The target is a DUF7793 domain-containing protein from an unclassified Marinomonas, and the sequence may cover just one of its domains.

Target sequence: MFLDDLPFGLFMEIEPNIMEVIINEGVQISRQQIEQMEQGLLQKYQDHPYSLLINRKNAYSHEHDALSRVAELKNVEAMAIIAYTDATAIAAKMHLLYSNNIQIFTDKASALNWLKQNQ

Starting nanobody, numbered sequentially rather than by an antibody scheme: QVQLVESGGGLVQAGDSLRLSCAASGRTFSNYAMGWFRQALGKEREFVAVIRSSPVRTYYTDSVKGRFTISRDNAKNTVYLQMNSLKPEDTAVYYCARKDGSGLLGILNEEKYDYWGQGTQVTVSS

Modelled complex:
Amino acid sequence: MFLDDLPFGLFMEIEPNIMEVIINEGVQISRQQIEQMEQGLLQKYQDHPYSLLINRKNAYSHEHDALSRVAELKNVEAMAIIAYTDATAIAAKMHLLYSNNIQIFTDKASALNWLKQNQ
Amino acid sequence: QVQLVESGGGLVQAGDSLRLSCAASGRTFSNYAMGWFRQALGKEREFVAVIRSSPVRTYYTDSVKGRFTISRDNAKNTVYLQMNSLKPEDTAVYYCARKDGSGLLGILNEEKYDYWGQGTQVTVSS
């Protein structure tokens, strides 16, 4: 599964081993879509660790079992989530219930700097 | 199929040191983070330490920082836990575990570890 074939979001490697993810407006992410994303990430990075920069430019949500599936992603080193409003920041904190090494930011530069330090 | 075998446990006095070893079978050992967990009688199993290669990174639970050191020898497919300044509170069965990959997301979650050893008993008397 190639990341470019996934219709629910944009996937761009913005630094070596750091993938930016922008989910489309109005998507409700399913467990299956997280599994499809994982297949594409593993195809690109194989056994090498990589980090995710989740840029919440658009409003989207998770099905119940999709949120826990994000925490199960293989070979992820760290995950930075950019939330531009207080409401989206509060919603993003649900990821913290499922894993360590996830952090929430209000701007991309801070998120990227933190991810580089976790490499 | 991967097998993990711990050794080096025993009975020691408070203040003593002990080194645990975990021998892993199989190939590609270096592609996986390796961890130690422990379970005291009547308690839930808890995370102790984890190590990854390339680059080497380690993480420790707070109660052992400065006293325990995790290390690995990829040529020998072995991970170690050097335990210094042991306390009665360190008494537990110690388990070696292999994480599901090279990333450090979810290191506290036992479900992220796909193979476990049988455990080795460490008993620290006062």
């Amino acid at each position: 599964m190639f990341l470019d074939d996934l219709p629910f979001g944009l996937f761009m490697e913005i630094e070596p081993n750091i993938m930016e993810v922008i989910i489309n407006e109005g998507v409700q992410i399913s467990r299956q879509q997280i599994e499809q994303m994982e297949q594409g990430l593993l195809q690109k990075y194989q056994d090498h660790p990589y980090s995710l920069l989740i840029n919440r430019k658009n409003a989207y949500s998770h099905e119940h079992d999709a949120l826990s599936r994000v925490a199960e992603l293989k070979n992820v080193e760290a995950m930075a989530i950019i939330a531009y409003t207080d409401a989206t920041a509060i919603a993003a904190k649900m990821h913290l219930l499922y894993s360590n090494n996830i952090q929430i930011f209000t701007d991309k530069a801070s998120a990227l700097n933190w991810l580089k330090q976790n490499q | 199929q991967v097998q993990l075998v711990e050794s080096g446990g025993g009975l020691v006095q408070a203040g003593d040191s002990l080194r645990l070893s975990c021998a892993a079978s199989g190939r590609t050992f270096s592609n996986y983070a390796m961890g130690w967990f422990r379970q005291a009688l009547g308690k839930e199993r808890e995370f102790v330490a984890v190590i990854r290669s390339s680059p080497v990174r380690t993480y420790y639970t707070d109660s052992v920082k400065g006293r325990f050191t995790i290390s690995r020898d990829n040529a020998k497919n072995t991970v170690y836990l050097q335990m210094n300044s042991l306390k009665p509170e360190d008494t537990a069965v110690y388990y070696c575990a292999r994480k599901d990959g090279s990333g450090l997301l979810g290191i506290l979650n036992e479900e992220k570890y796909d193979y476990w050893g049988q455990g080795t008993q460490v008993t620290v008397s006062s």

Every structure and binding outcome here is computed, and none is measured.

## Step 1: N31→F

If N31→F is tested, it is predicted to come out behind the template, meaning the best design so far, here the starting nanobody. The swap replaces a small polar amide in the binder's CDR1 with an aromatic ring. Neither version docks reliably in the model, so no contacts can account for the drop. The template stays as it is.

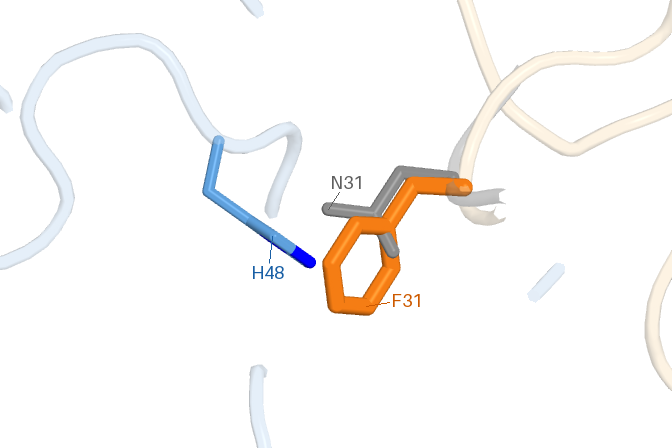
N31→F near target H48, with the old binder overlaid on the new pose, the old side chain gray, the new one orange and target residues blue. Throughout, dashed lines are the polar contacts of just the one model drawn; only those that persist from model to model count as bonds in the text.

## Step 2: G101→R

Swap in G101→R and the nanobody ends up a weaker binder in the prediction. A flexible glycine in CDR3 gives way to a long, positively charged side chain, which may restrict the loop. With no dependable placement before or after, the cause remains open. G101 stays.

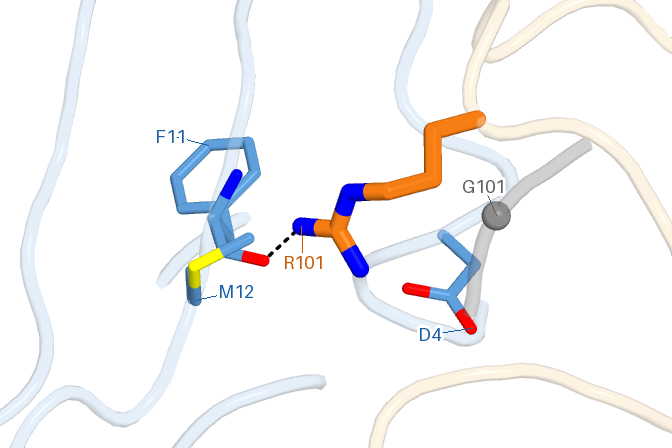
G101→R with target D4, F11 and M12, the old binder overlaid on the new pose.

## Step 3: G103→N

There is reason to expect that G103→N makes binding to the target weaker. Asparagine adds a polar side chain at another CDR3 glycine and reduces backbone freedom. The model cannot place either binder with confidence, so the loss cannot be tied to any target residue. The swap is dropped.

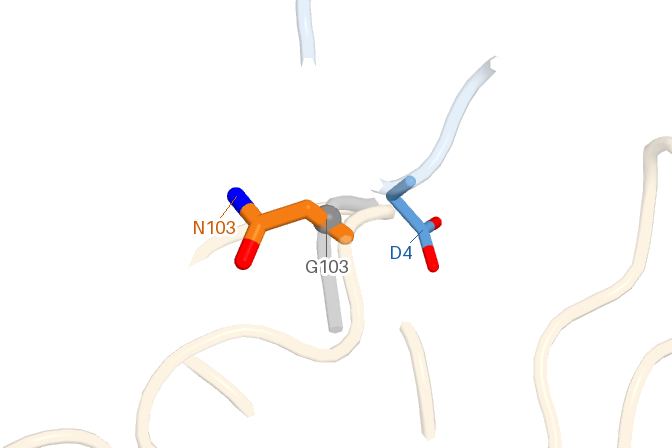
G103→N near target D4, with the old binder superposed on the new pose.

## Step 4: I107→L

In the I107→L variant, the binder's predicted hold on the target is weaker. This CDR3 swap keeps size and hydrophobicity and only moves the branch point of the side chain. Docking is uncertain for both versions and offers no explanation. The template keeps I107.

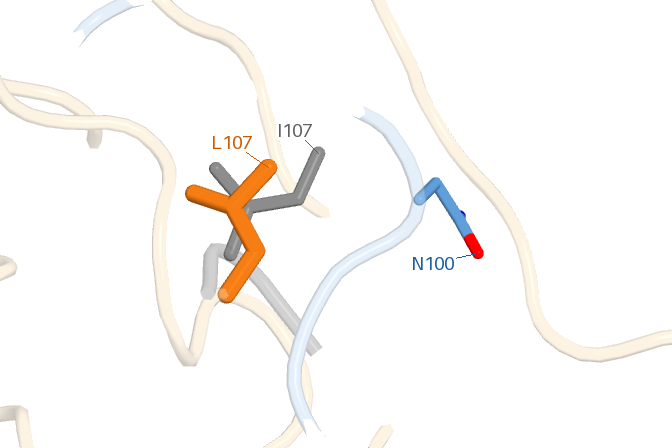
I107→L in close-up with target N100.

## Step 5: S102→E

With S102→E in place, the binder is expected to bind the target worse. A short, neutral hydroxyl side chain in CDR3 becomes a longer, negatively charged one. Neither design settles into a trustworthy pose, so contacts cannot say whether length or charge is responsible. The starting nanobody remains the template.

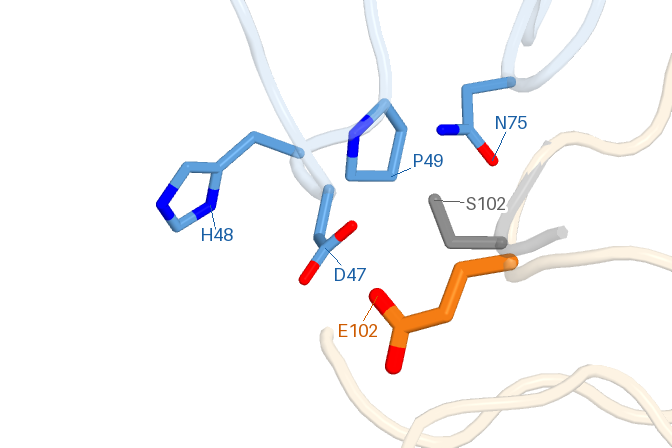
S102→E with target D47, H48, P49 and N75.

## Step 6: S102→T

The call for S102→T is that predicted binding goes up. Where the serine design has no reliable placement, the threonine design docks with confidence. Binder T102 rests against target D47 and hydrogen-bonds to its backbone, while both its side chain and its backbone bond to target N75. It thereby bridges two target loops.

Threonine keeps serine's hydroxyl and adds a methyl group, which probably improves the fit and steadies the hydroxyl's direction. The earlier glutamate lacks that hydroxyl and would bring a negative charge close to D47. T102 enters the template.

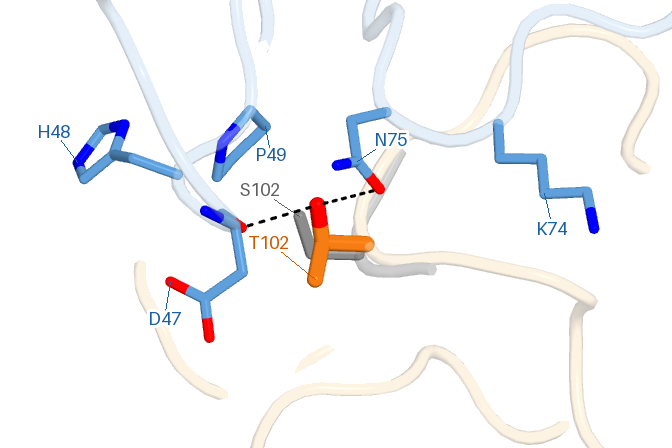
S102→T among target D47, H48, P49, K74 and N75.

## Step 7: D100→R

If D100→R is tested, it should fall far behind the template in predicted binding. Binder D100, in CDR3, lies against target K74, and with arginine there the model no longer finds a convincing complex. Losing the short acidic side chain may disturb the loop or its fit beside the lysine, and a positive replacement could add repulsion. D100 stays.

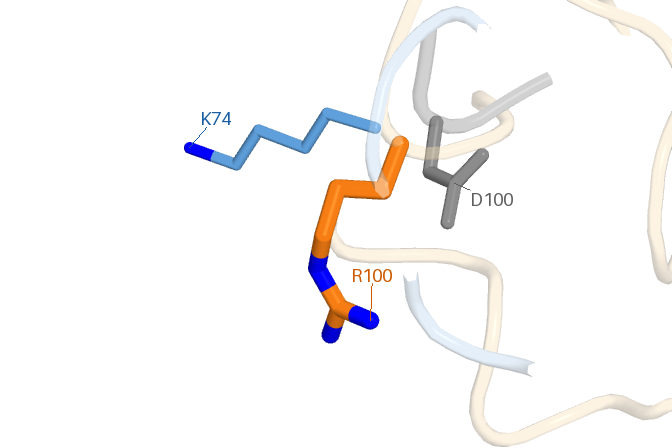
D100→R beside target K74.

## Step 8: K112→R

Swap in K112→R and the nanobody is predicted to bind about as well as the template. In CDR3, binder K112 hydrogen-bonds to the backbone of target A71 and L73, where a helix runs into a loop. Arginine keeps those bonds and also leans on target E72, but the backbone bond between binder G103 and target K74 disappears. The gain and the loss may offset each other. The template keeps lysine.

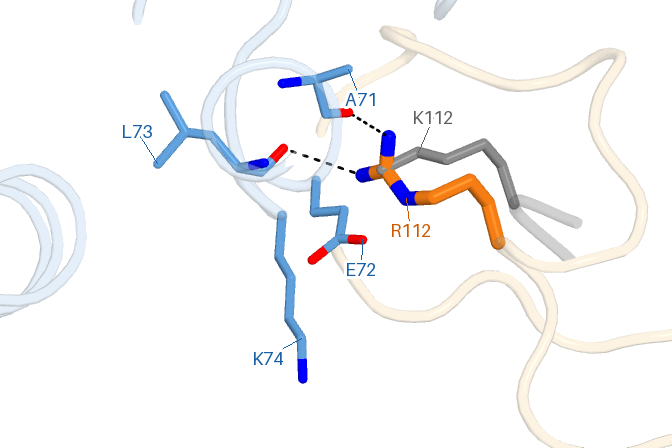
K112→R with target A71, E72, L73 and K74.

## Step 9: L104→K

Binding to the target is expected to be weaker with L104→K. Binder L104, in CDR3, pairs its backbone with that of target V76 and sits against E77. Lysine preserves both contacts, adds a bond from its backbone to E77 and reaches target N101, yet forms no salt bridge with the glutamate.

Elsewhere, binder R57 loses touch with target Q119, and binder D100 and G103 both lose their contacts with target K74. The local gains apparently come at the expense of the wider fit. L104 stays.

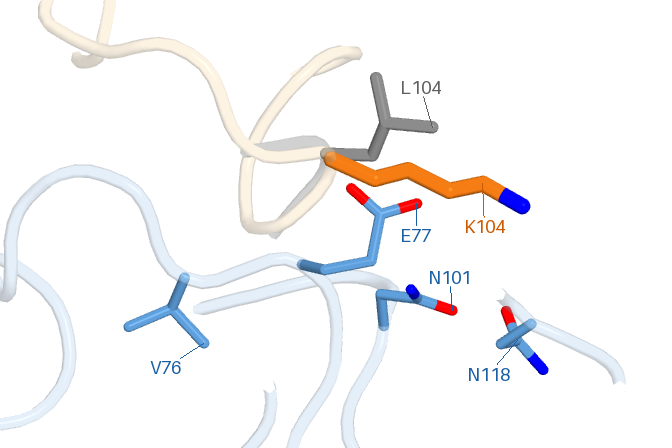
L104→K with target V76, E77, N101 and N118.

## Step 10: G103→F

In the G103→F variant, the binder's modelled hold on the target is much weaker. Binder G103 makes a backbone-to-backbone hydrogen bond with target K74, and the phenylalanine version cannot be docked reliably. Since asparagine also fares worse here, albeit in the starting design, the position probably has little room for a side chain or needs a backbone shape that favors glycine. The swap is dropped.

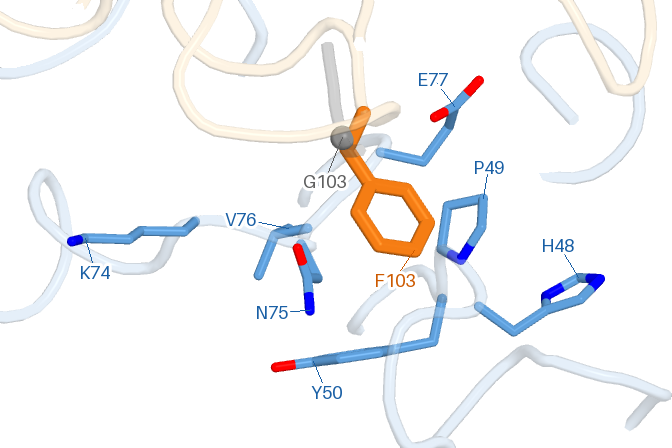
G103→F overlaid on the earlier design's pose, with target H48, P49, Y50 and K74 through E77.

## Step 11: R52→I

With R52→I in place, the binder is predicted to bind the target far worse. Binder R52, in CDR2, forms a salt bridge with target E77. Isoleucine has neither the charge nor the reach to replace it, and the pose becomes uncertain. The charge pair plausibly anchors CDR2 beside the stretch of target that CDR3 also grips. R52 stays.

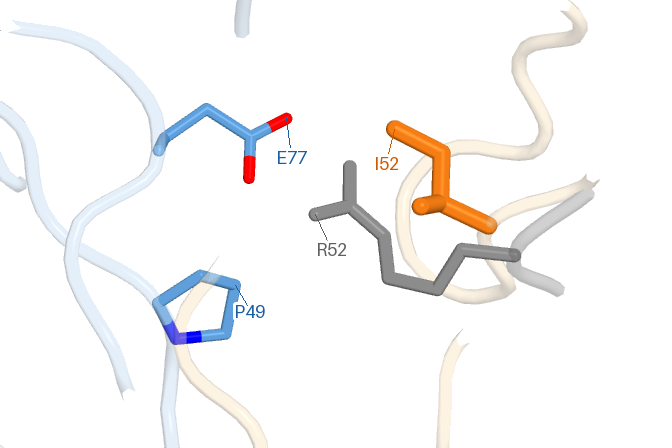
R52→I overlaid on the earlier design's pose, with target P49 and E77.

## Step 12: I107→Y

For I107→Y, the computed call is that binding is up. Binder I107 contacts target N100 only through a backbone hydrogen bond. Tyrosine retains it and also lies against target N100 and N101. A flat ring may suit these asparagine amides better than a branched aliphatic group does, which would also fit leucine's failure to help the starting design.

The rest of the interface adjusts. Binder R52 settles against target E77, binder R57 in CDR2 bonds to the backbone of target Q117, and binder D100 forms a salt bridge with target K74. Meanwhile the bond from binder G103 to K74 is lost, as are binder L105's contacts with target S99 and N101. The benefit may therefore extend beyond the ring itself. Y107 joins T102 in the template.

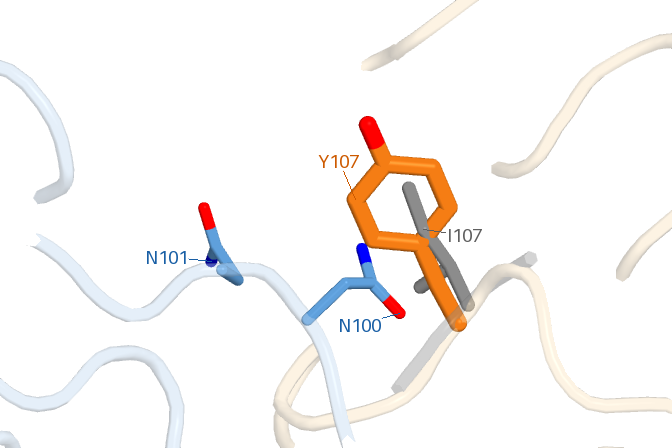
I107→Y with target N100 and N101.

## Step 13: D100→L

If D100→L is tested, the prediction puts it far behind the template. Leucine is close to aspartate in size but cannot keep its salt bridge with target K74, and the model loses confidence in the complex. Both a positive and a neutral replacement now do badly, so repulsion alone cannot be the explanation. The aspartate itself seems to matter, through its charge or by shaping CDR3, and it stays.

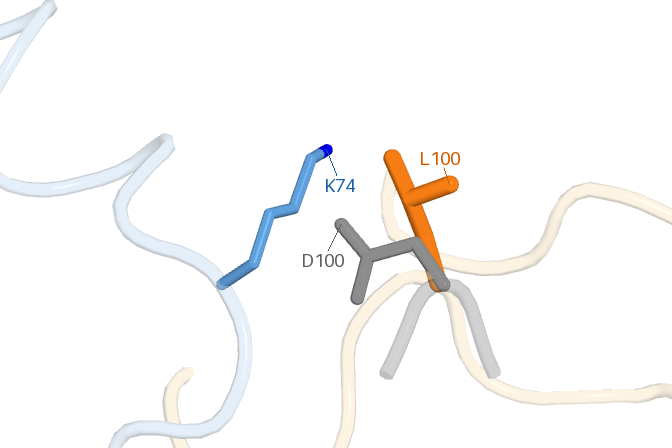
D100→L overlaid on the earlier design's pose, beside target K74.

## Step 14: T102→Y

Swap in T102→Y and the nanobody ends up a much weaker binder by prediction. In the template, binder T102 nestles against target D47 and P49 and hydrogen-bonds to N75 and the D47 backbone. The tyrosine variant has no dependable pose. Its hydroxyl sits at the far end of a large ring, probably too distant to make the same bonds. Taken with serine and glutamate, this suggests a snug site suited to a short, branched hydroxyl side chain. T102 stays.

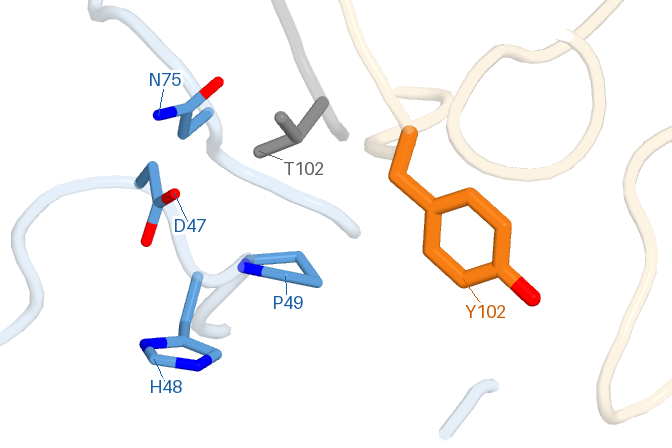
T102→Y with target D47, H48, P49 and N75.

## Step 15: L108→E

There is reason to expect that L108→E leaves binding about where it is. Binder L108, in CDR3, touches target N100 and bonds to it through its own backbone, and glutamate does the same. The only loss is binder T102's close contact with target D47. Tolerance of so different a side chain suggests that this position works mainly through its backbone. With no gain, the template keeps leucine.

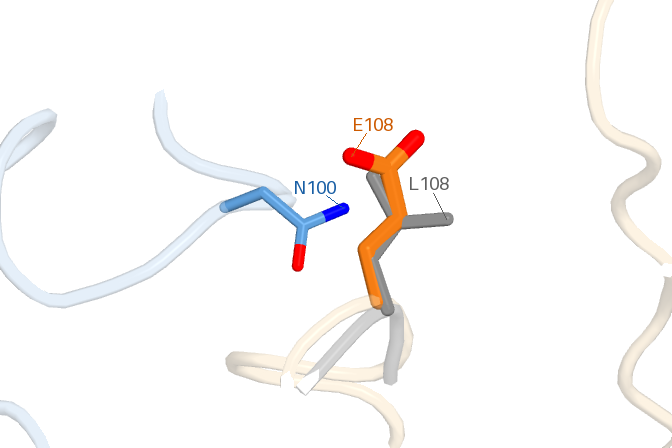
L108→E beside target N100.

## Step 16: Y107→G

In the Y107→G variant, the binder's predicted grip is far weaker. Tyrosine covers target N100 and N101 and bonds to N100 through its backbone, whereas glycine only grazes target M12 in a shifted pose. Binder Y59 in CDR2 loses its hydrogen bond to target N118, binder D100 its salt bridge with K74, and binder T102 its close fit against D47.

Glycine could in principle make the same backbone bond, so a side chain here probably helps hold the loop in position. Y107 stays.

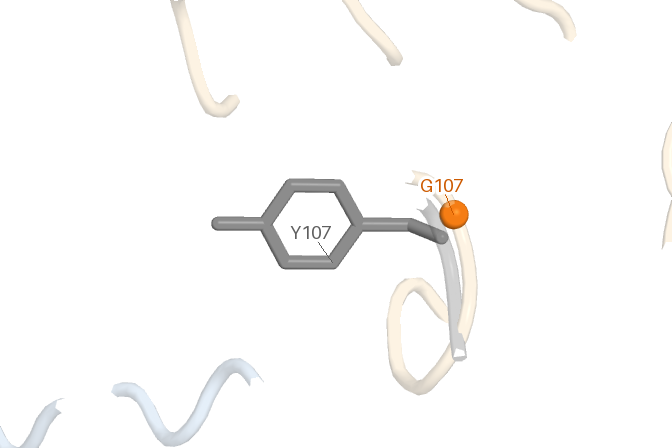
Y107→G with the old binder overlaid on the new pose and no target residue near enough to be drawn.

## Step 17: L105→N

With L105→N in place, the binder is expected to bind much worse. Binder L105, in CDR3, pairs its backbone with that of target V76 and E77 and presses against the nonpolar V76 and I102. With asparagine, no credible placement remains. The two side chains are similar in size, so the likely cost is putting a polar amide into a hydrophobic patch. L105 stays.

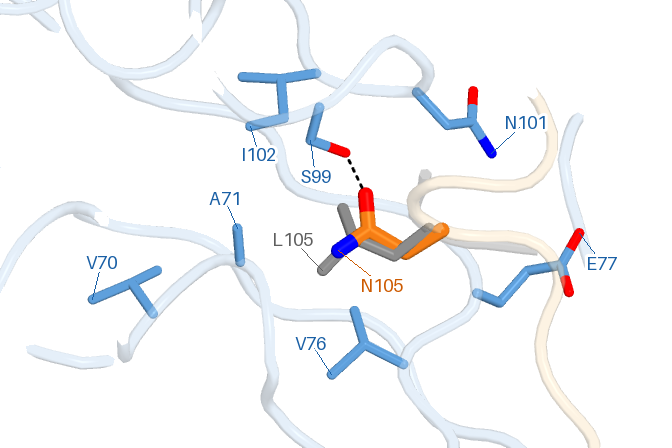
L105→N among target V70, A71, V76, E77, S99, N101 and I102.

## Step 18: K112→R

Here the call for K112→R is that predicted binding rises. In the current template, binder K112 bonds only to the backbone of target A71. Arginine bonds to the backbone of both A71 and L73 and rests against E72, although binder D100 loses its salt bridge with target K74. The broad guanidinium group is well suited to spanning neighboring backbone carbonyls.

The same swap comes out level in step 8, before Y107 is present. There, lysine already reaches L73, so arginine may simply have more to add now. R112 is carried forward.

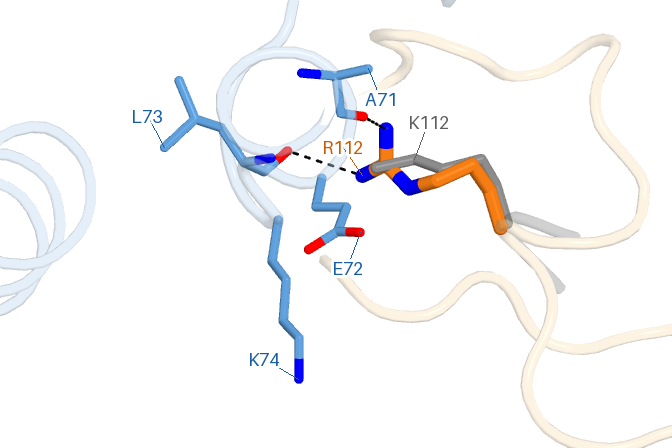
K112→R on the Y107 template, with target A71, E72, L73 and K74.

## The resulting design

The best design combines S102→T, I107→Y and K112→R. It is predicted to bind far better than the starting nanobody, and its interface is modelled with confidence.

Final sequence: QVQLVESGGGLVQAGDSLRLSCAASGRTFSNYAMGWFRQALGKEREFVAVIRSSPVRTYYTDSVKGRFTISRDNAKNTVYLQMNSLKPEDTAVYYCARKDGTGLLGYLNEERYDYWGQGTQVTVSS

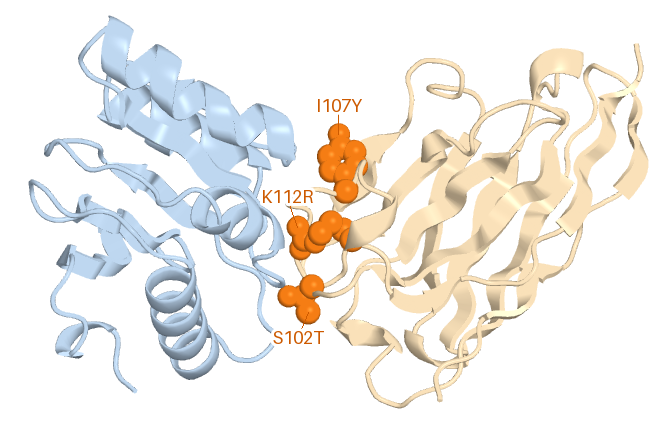
The final complex, with the target pale blue, the binder pale orange and the side chains that differ from the start as orange spheres.

## What this target wants

The predictions favor a CDR3 that lies along the target's loops and bonds extensively through its backbone. Binder L104 and L105 pair with target V76 and E77, while binder G106, Y107 and L108 engage target S99 and N100. Binder N109 bonds to the backbone of target Y98.

The favored side chains are threonine at binder 102 between target D47 and N75, a hydrophobic leucine at 105 against V76 and I102, and tyrosine at 107 over N100 and N101. With Y107 present, arginine is preferred at 112, facing the backbone of target A71 and L73. In CDR2, binder R52 supplies the positive partner for target E77. At the edges, binder N31 bonds to target D47, and binder R57 and Y59, neither of which is varied, hold target Q117 and N118.

The predictions also favor keeping binder D100 and G103, even though neither has a direct contact in the final model, which hints at a role in loop shape. They argue against long or bulky residues at 102, lysine at 104, asparagine at 105, glycine at 107 and loss of the charge at 52. Phenylalanine at 31, arginine at 101 and leucine at 107 are also disfavored, but only on the evidence of uncertain poses. Binder position 108 accepts glutamate with little predicted change and looks like the safest place to vary.